# Edits to a nanobody against a DUF1722 domain-containing protein

The target is a DUF1722 domain-containing protein from Lactobacillales.

Target sequence: MNQREAQQEWARWKYYVMARSQAEYLSLRQLFSGNQWDEEKEKSFVASLQRIQKLPANPKAMRNAYEHVWGYYKKQATSDERATFYQKLTAISETKDEALAYLRYLNEKYPNQYLTDSKLFT

Starting nanobody, numbered sequentially along the chain: ELQLVESGGGLVQAGGSLTVSCAASGRLDDISEIGWSRQAPGKERELVAVINDGGITLYADTVKGRFTISRDNAKNTLYLQMNSLKPEDTAMYYCAAELYSDPDSQYWGQGTQVTVSG

In silico complex, binder last:
């Protein structure tokens, strides 16, 4: 895939990766921060996505990513929706996550196509 | 339109400290993440630190414990406090932002030079 296609694919995966590992998110941000794209970077990107999908749940990374995504809705959301989101965000554990489903609900009410197509929501 | 203007770069001795600033104007409510990258001559651009709209910070391993990113929302200014500077930190430092409305693109300032001697 060329650089433009890879950047578009990274945009779809960005918040999924952020929710799995902040370190892996930073590493992939670094991979795309340079001015150059080549076959070695493409192989690294594909391999990283495969590895990241096998990572265990990470509640700290999940809370960070979901709060970042909440930023898309915070100007439109009601105070009750904000309180509900933060209640669910705080309750995240390795075995409990009601916050992601609530973000999907917010996206149905306040649609954003970028998030609709994101790997975090799909 | 979003404008990012860096300042505060200069010459500093190894072991010293320096703060660089980024003044942001336009589309401020649309910024999802803002941070610092650097590029030394002949090297690829390197991510240094980012802070998101909610205040969560991330640092490259090469600067962890030495650099602190912070944001003054009243002044619409991003800061990078750099302590324990090394010659390897010599680079052009760029402020860069991502926007909620255009998440595929980054918006860059013109950069400020930091030179660490000794």
């Amino acid at each position: 895939m060329n650089q433009r296609e890879a950047q578009q694919e990274w945009a779809r995966w960005k918040y999924y990766v952020m929710a799995r590992s902040q370190a892996e998110y930073l590493s992939l941000r670094q991979l795309f921060s340079g001015n150059q794209w080549d076959e070695e970077k493409e192989k690294s990107f594909v391999a990283s996505l495969q590895r990241i999908q096998k990572l265990p749940a990470n509640p700290k990374a999940m809370r960070n990513a979901y709060e970042h995504v909440w930023g898309y809705y915070k100007k439109q959301a009601t105070s009750d929706e904000r309180a509900t989101f933060y209640q669910k965000l705080t309750a995240i554990s390795e075995t409990k996550d009601e916050a992601l489903a609530y973000l999907r609900y917010l996206n149905e009410k306040y649609p954003n196509q970028y998030l609709t197509d994101s790997k975090l929501f799909t | 339109e979003l404008q990012l203007v860096e300042s505060g770069g200069g010459l500093v001795q190894a072991g010293g400290s320096l703060t660089v600033s980024c003044a942001a104007s336009g589309r401020l409510d649309d910024i999802s993440e803002i941070g610092w990258s650097r590029q030394a001559p002949g090297k690829e651009r390197e991510l240094v630190a980012v802070i998101n709209d909610g205040g969560i910070t991330l640092y490259a391993d090469t600067v962890k414990g030495r650099f602190t990113i912070s944001r003054d929302n009243a002044k619409n200014t991003l800061y990078l406090q750099m302590n324990s500077l090394k010659p390897e930190d010599t680079a052009m430092y760029y402020c860069a932002a991502e926007l909620y409305s255009d998440p595929d693109s980054q918006y860059w300032g013109q950069g400020t030079q930091v030179t660490v001697s000794g």

All structures and binding outcomes described here are computational predictions, and none comes from an experiment.

## N52L

N52, in the binder's CDR2, hydrogen-bonds to H68 on a target helix. N52L leaves the nanobody a stronger predicted binder than the starting design. The leucine packs against target M18 and H68, and binder Y100 gains a hydrogen bond to the H68 backbone. A methionine and a histidine ring offer nonpolar surface, which probably suits leucine better than an amide. This mutant becomes the running best.

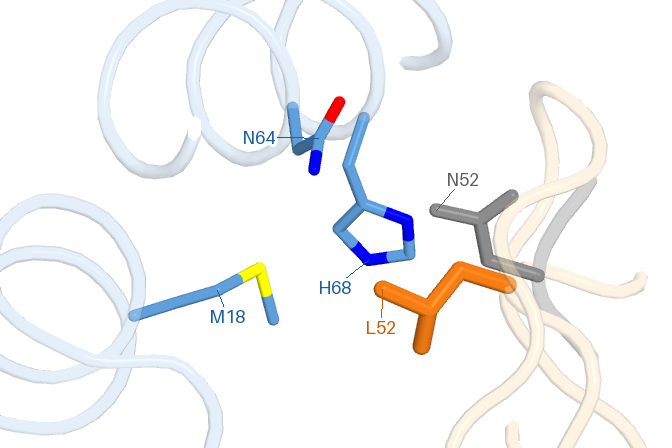
N52L beside target M18, N64 and H68, with the old side chain in gray, the new one in orange and target residues in blue. Each close-up shows one of several predicted models, with close polar atoms joined by dashes; only those that persist from model to model count as bonds in the text.

## Y100D

Binder Y100, in CDR3, lies against target G71 and Y72 while hydrogen-bonding to the H68 backbone. Introducing Y100D sharply lowers the predicted affinity. The aspartate reaches only Y72, and binder R45 loses a backbone hydrogen bond to target S33. A helical glycine leaves a shallow surface that a ring can cover, and a short carboxylate likely leaves it bare while being costly to desolvate.

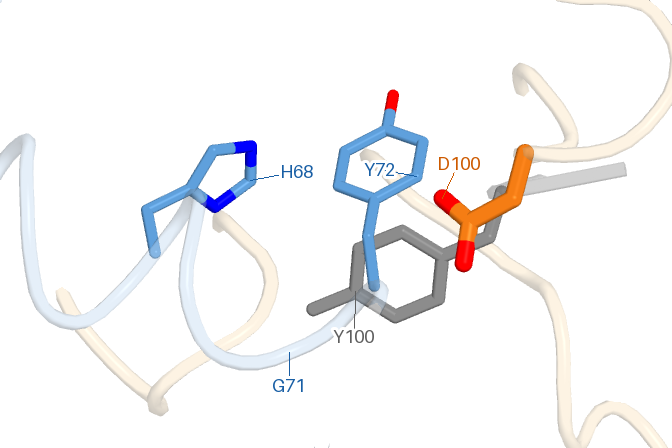
Y100D with target H68, G71 and Y72.

## V50K

V50, in the binder's CDR2, only grazes target L26 and R29. The V50K mutant has lower predicted affinity than the running best. The lysine brings its positive charge close to R29, which forms salt bridges with binder E33 and E98 in the starting design. Repulsion plausibly outweighs the extra packing that binder E33 and L47 acquire.

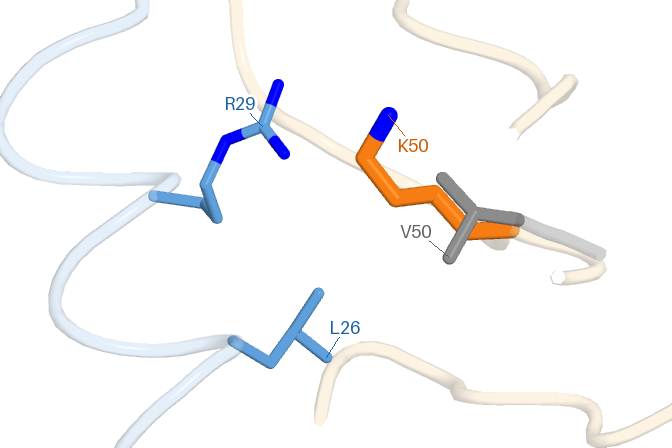
V50K with target L26 and R29.

## Y100F

Y100F removes the hydroxyl from the binder tyrosine that covers target G71 and Y72 and bonds to the H68 backbone. The modelled complex is likely no different in strength from that of the running best. Phenylalanine gives up the hydrogen bond but keeps the packing, which suggests that the ring supplies most of this position's value. The running best retains tyrosine.

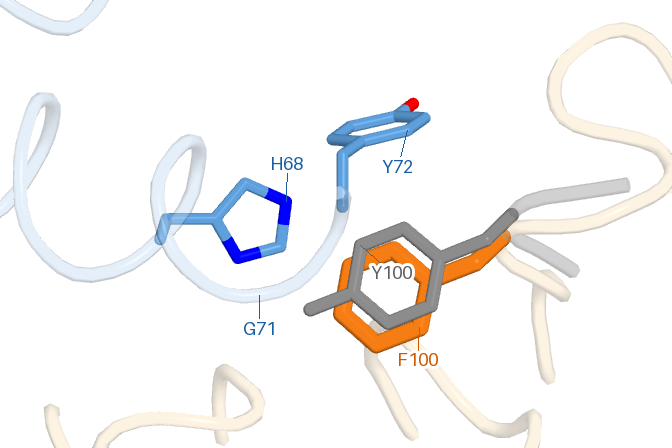
Y100F with target H68, G71 and Y72.

## L28T/Y100F

This mutant combines the same edit over target G71 and Y72 with threonine in place of binder L28, a CDR1 residue with no lasting target contact. L28T/Y100F leaves the nanobody an about equally good predicted binder. T28 makes no stable contact either, F100 packs as before, and binder D104 settles against target Y114. Since Y100F alone is also neutral, position 28 seems indifferent to this exchange. Neither edit is kept.

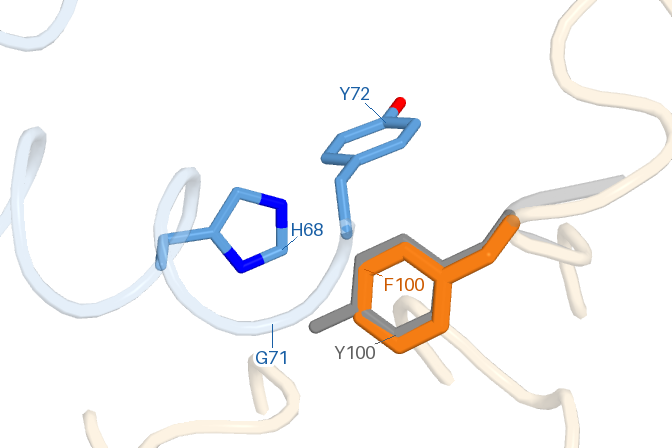
The Y100F edit of L28T/Y100F, with target H68, G71 and Y72.

## G54T

Binder G54, in CDR2, has no side chain and no persistent contact with the target. Introducing G54T raises the predicted affinity. Threonine rests on target E67 and H68, and neighbouring binder D53 gains a hydrogen bond to H68, although L52 loses its packing on that histidine. Farther away, binder E44 meets target Q36 and binder D104 meets target Y114. The small side chain probably fills unused space along the helix. G54T joins N52L in the running best.

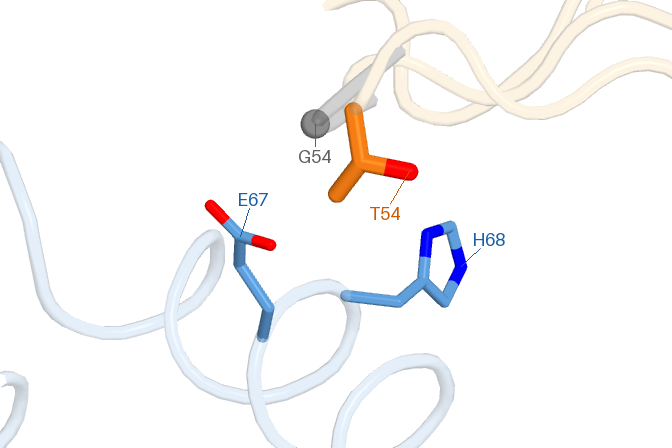
G54T with target E67 and H68.

## S105L

S105, in the binder's CDR3, does not consistently touch the target. The computed affinity of the S105L mutant is similar to that of the running best. Leucine finds no partner either, so its added nonpolar surface apparently goes unused, and the serine stays.

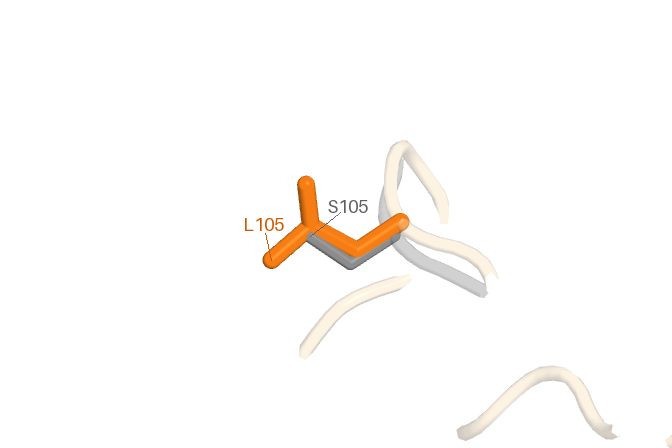
S105L, with no target residue near enough to be drawn.

## D102R/S105L

Here S105L accompanies a charge reversal at binder D102, another CDR3 residue without a stable contact. The complex bearing D102R/S105L is predicted to be tighter than that of the running best. R102 hydrogen-bonds to target Y114 and packs against it, while L105 just brushes target R4. Binder L52 regains target H68, binder R45 shifts a backbone hydrogen bond from target S33 to N35, and binder E44 loses its packing on target Q36.

Because S105L alone changes little, the arginine is the likelier source of the gain, though a joint effect is possible. Its hold on Y114 seems to outweigh the like charge of target R4 nearby. Both edits are carried forward.

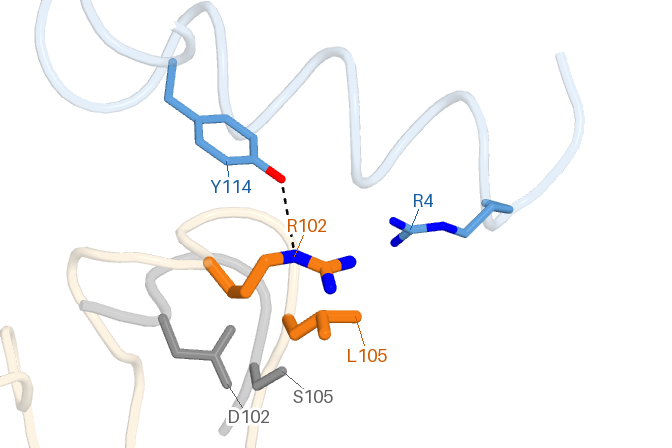
D102R/S105L with target R4 and Y114.

## D53N/R102D

Binder D53 hydrogen-bonds to target H68 and forms a salt bridge with K74, while binder R102 engages target Y114. D53N/R102D leaves the nanobody a weaker predicted binder. N53 still bonds to H68 and also packs on it, but the neutral amide cannot keep the salt bridge, and D102 loses touch with the target. Both losses plausibly matter, and this mutant cannot separate them.

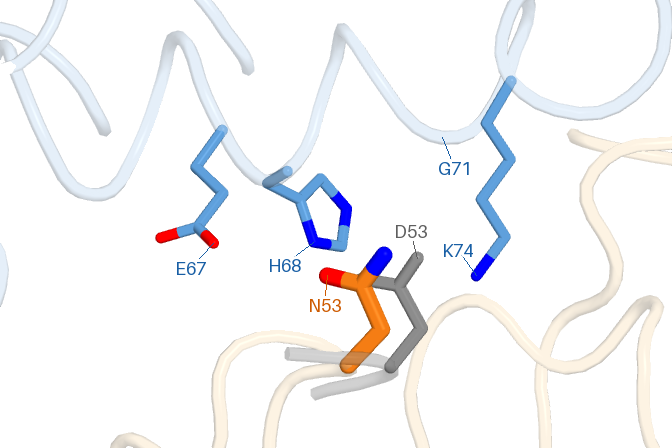
The D53N edit with target E67, H68, G71 and K74.

## E33K/P103L

E33, in the binder's CDR1, hydrogen-bonds to target Y25 and pairs with R29. Binder P103, in CDR3, sits against target A11 and Y114, with its backbone hydrogen-bonded to K14. Introducing E33K/P103L greatly lowers the predicted affinity. The mutant cannot be placed reliably on the target, so its contacts are unknown. A lysine facing R29 would turn attraction into repulsion, and losing proline could reshape CDR3, but either explanation is conjecture.

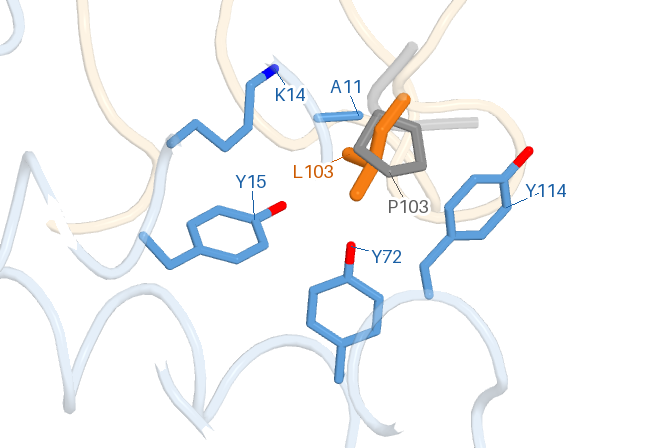
The P103L edit, with the mutant superimposed on the earlier design's pose, beside target A11, K14, Y15, Y72 and Y114.

## Y100W

Binder Y100 now packs against target H68, G71 and Y72, bonds to the H68 backbone, and bonds through its own backbone to Y72. The Y100W mutant has about the same predicted affinity as the running best. Tryptophan covers the same residues without those hydrogen bonds, and binder D30 gains a salt bridge to target K75. As with phenylalanine, an aromatic face appears sufficient. The edit is not adopted.

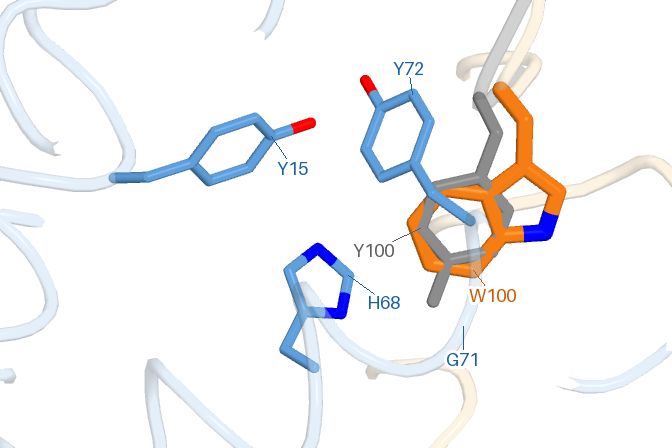
Y100W with target Y15, H68, G71 and Y72.

## Y100T

Y100T puts a small, branched side chain in place of the binder ring that spans target H68, G71 and Y72. The modelled complex is likely looser than that of the running best. Threonine touches only Y72. Binder D53 also loses its salt bridge to target K74, and binder P103 its packing on target A11. Together with the aspartate result, this suggests that short side chains cannot cover enough of the helix.

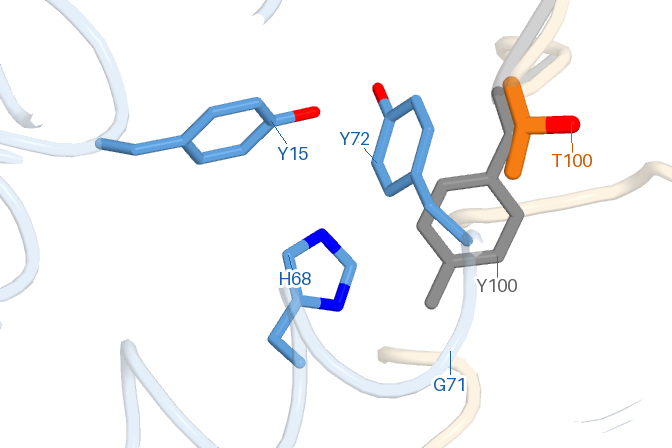
Y100T with target Y15, H68, G71 and Y72.

## S101H

Binder S101, in CDR3, makes only glancing contact with target Y114. S101H leaves the nanobody's predicted binding essentially unchanged. Histidine is just as marginally engaged with Y114, so the position probably has room for a ring but little to offer it. The running best keeps serine.

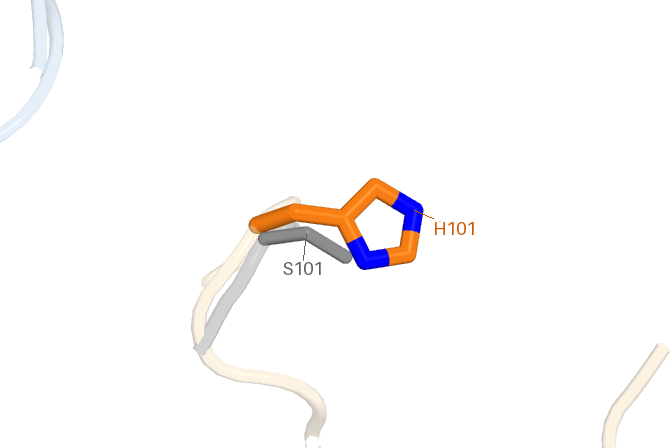
S101H, with no target residue close enough to be shown.

## S32L

S32, in the binder's CDR1, lies at the edge of contact with target H68. Introducing S32L lowers the predicted affinity by a wide margin. Leucine packs against target Y15 and H68, but binder Y100 loses its packing on H68, binder D53 its salt bridge to target K74, and binder R45 its backbone bond to target N35. The added bulk seems to displace interactions worth more than those it creates.

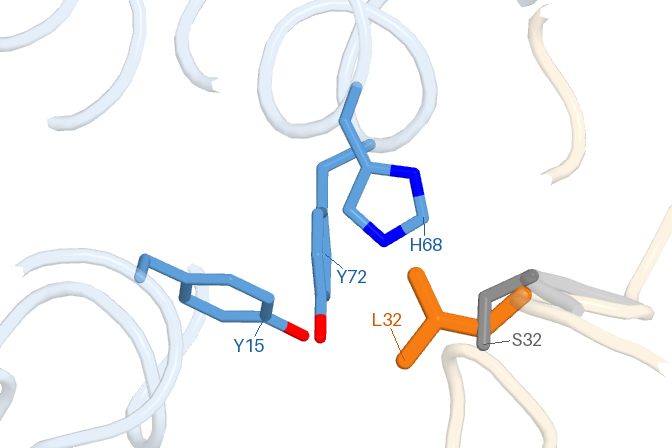
S32L with target Y15, H68 and Y72.

## S32T/P103M

This mutant adds a methyl group to binder S32, beside target H68, and replaces binder P103, which rests on target A11 and Y114. The computed affinity of S32T/P103M is far below that of the running best. T32 meets target Y72, while M103 keeps the proline's contacts and extends to target Y15 and Y72. However, binder Y100 loses its hold on H68, and binder D53 parts from target K74. Crowding around Y72 or a more flexible CDR3 could be responsible, and neither edit can be singled out.

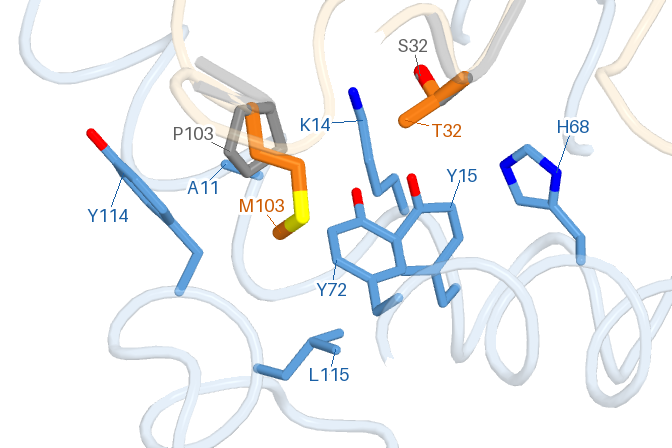
S32T/P103M with target A11, K14, Y15, H68, Y72 and Y114.

## P103Q

P103Q alters only the binder proline that packs against target A11 and Y114 and bonds through its backbone to K14. The resulting complex is expected to be looser than that of the running best. Glutamine hydrogen-bonds to target K14 and Y15 and lies against Y72 and Y114, but leaves A11. Binder L52 loses target H68, and binder R45 shifts from target N35 toward S33. Proline's compact shape and constrained backbone may be worth more than the new polar contacts.

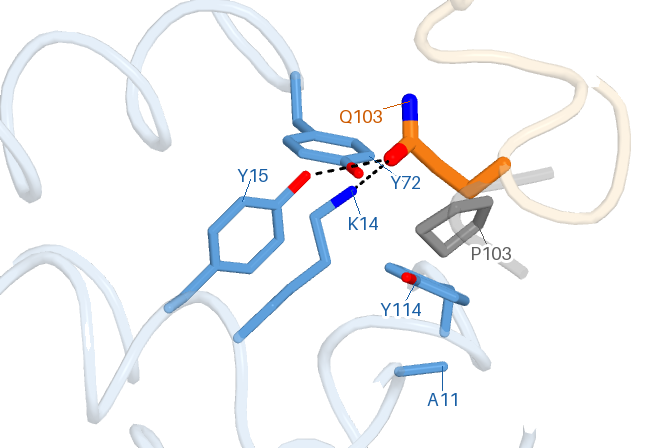
P103Q with target A11, K14, Y15, Y72 and Y114.

## S32I

Isoleucine next replaces binder S32, which only skims target H68. S32I leaves the nanobody a much weaker predicted binder. The new side chain packs against target H68 and Y72, while binder D53 loses its salt bridge to target K74 and binder R45 lets go of target N35. The resemblance to S32L suggests that the space is too tight for a bulky side chain, wherever it branches.

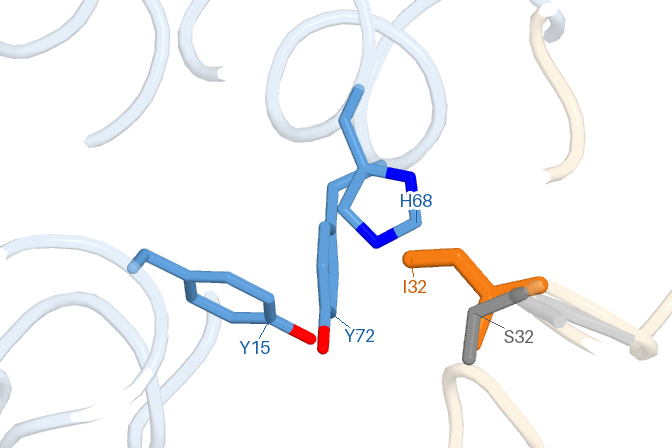
S32I with target Y15, H68 and Y72.

## S32Y/I56F

This mutant places aromatic rings at binder S32, near target H68, and at binder I56, a CDR2 residue resting on target N64. Introducing S32Y/I56F steeply lowers the predicted affinity. Y32 hydrogen-bonds to target K14 and packs against H68. F56 keeps N64 and reaches target Q22, which binder L58 no longer touches. Harm from bulk at position 32 would fit the earlier mutants, but the contacts do not clearly explain so large a drop, and I56F is not tested alone.

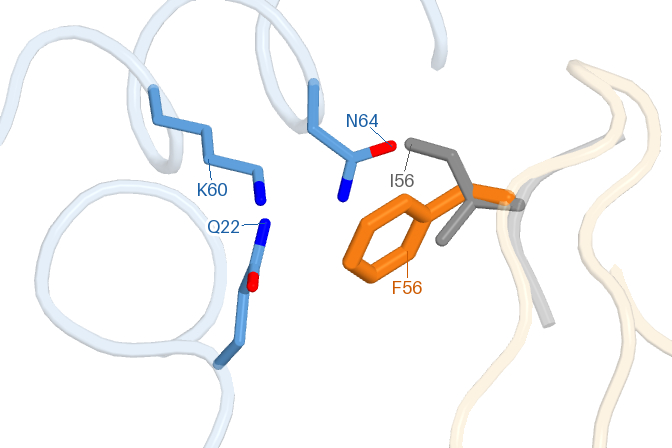
The I56F edit with target Q22, K60 and N64.

## N52L/G54T/D102R/S105L

The best design overall carries N52L/G54T/D102R/S105L. It is predicted to bind far more strongly than the starting nanobody, and its interface is modelled with confidence.

Final sequence: ELQLVESGGGLVQAGGSLTVSCAASGRLDDISEIGWSRQAPGKERELVAVILDTGITLYADTVKGRFTISRDNAKNTLYLQMNSLKPEDTAMYYCAAELYSRPDLQYWGQGTQVTVSG

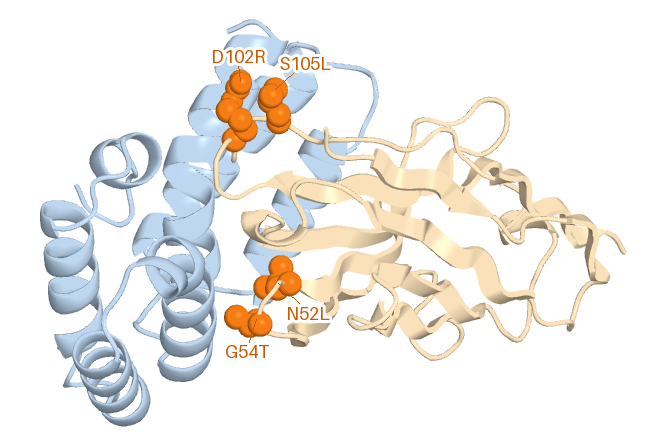
The whole final complex, with the target in pale blue, the binder in pale orange and the side chains that differ from the start as orange spheres.

## What this target wants from a binder

The predictions favor close coverage of the target's helical surface around H68. On the binder, this means leucine at 52 against target M18 and H68, threonine at 54 against E67 and H68, and an aromatic ring at 100 over G71 and Y72, where tyrosine, phenylalanine and tryptophan serve about equally. Aspartate at binder position 53 looks worth keeping, since every mutant that loses its salt bridge to target K74 fares worse. Near target Y114, the predictions favor arginine at binder position 102 and proline at 103.

The modelled interface also rests on binder E33 and E98, whose acidic side chains meet target R29 and, for E98, K14. Binder D29 pairs with target K75, and binder D104 with target R4. Binder I56 and L58 add nonpolar packing, and framework residues E44, R45 and L47 hold the target stretch from R29 to K41, although none of these positions is edited in isolation. Binder positions 28, 101 and 105 tolerate the edits tried.

The predictions disfavor a positive charge near target R29, a short side chain at binder position 100, and bulk at binder position 32, where serine remains the best residue tried. New contacts appear to help only when the main existing ones survive.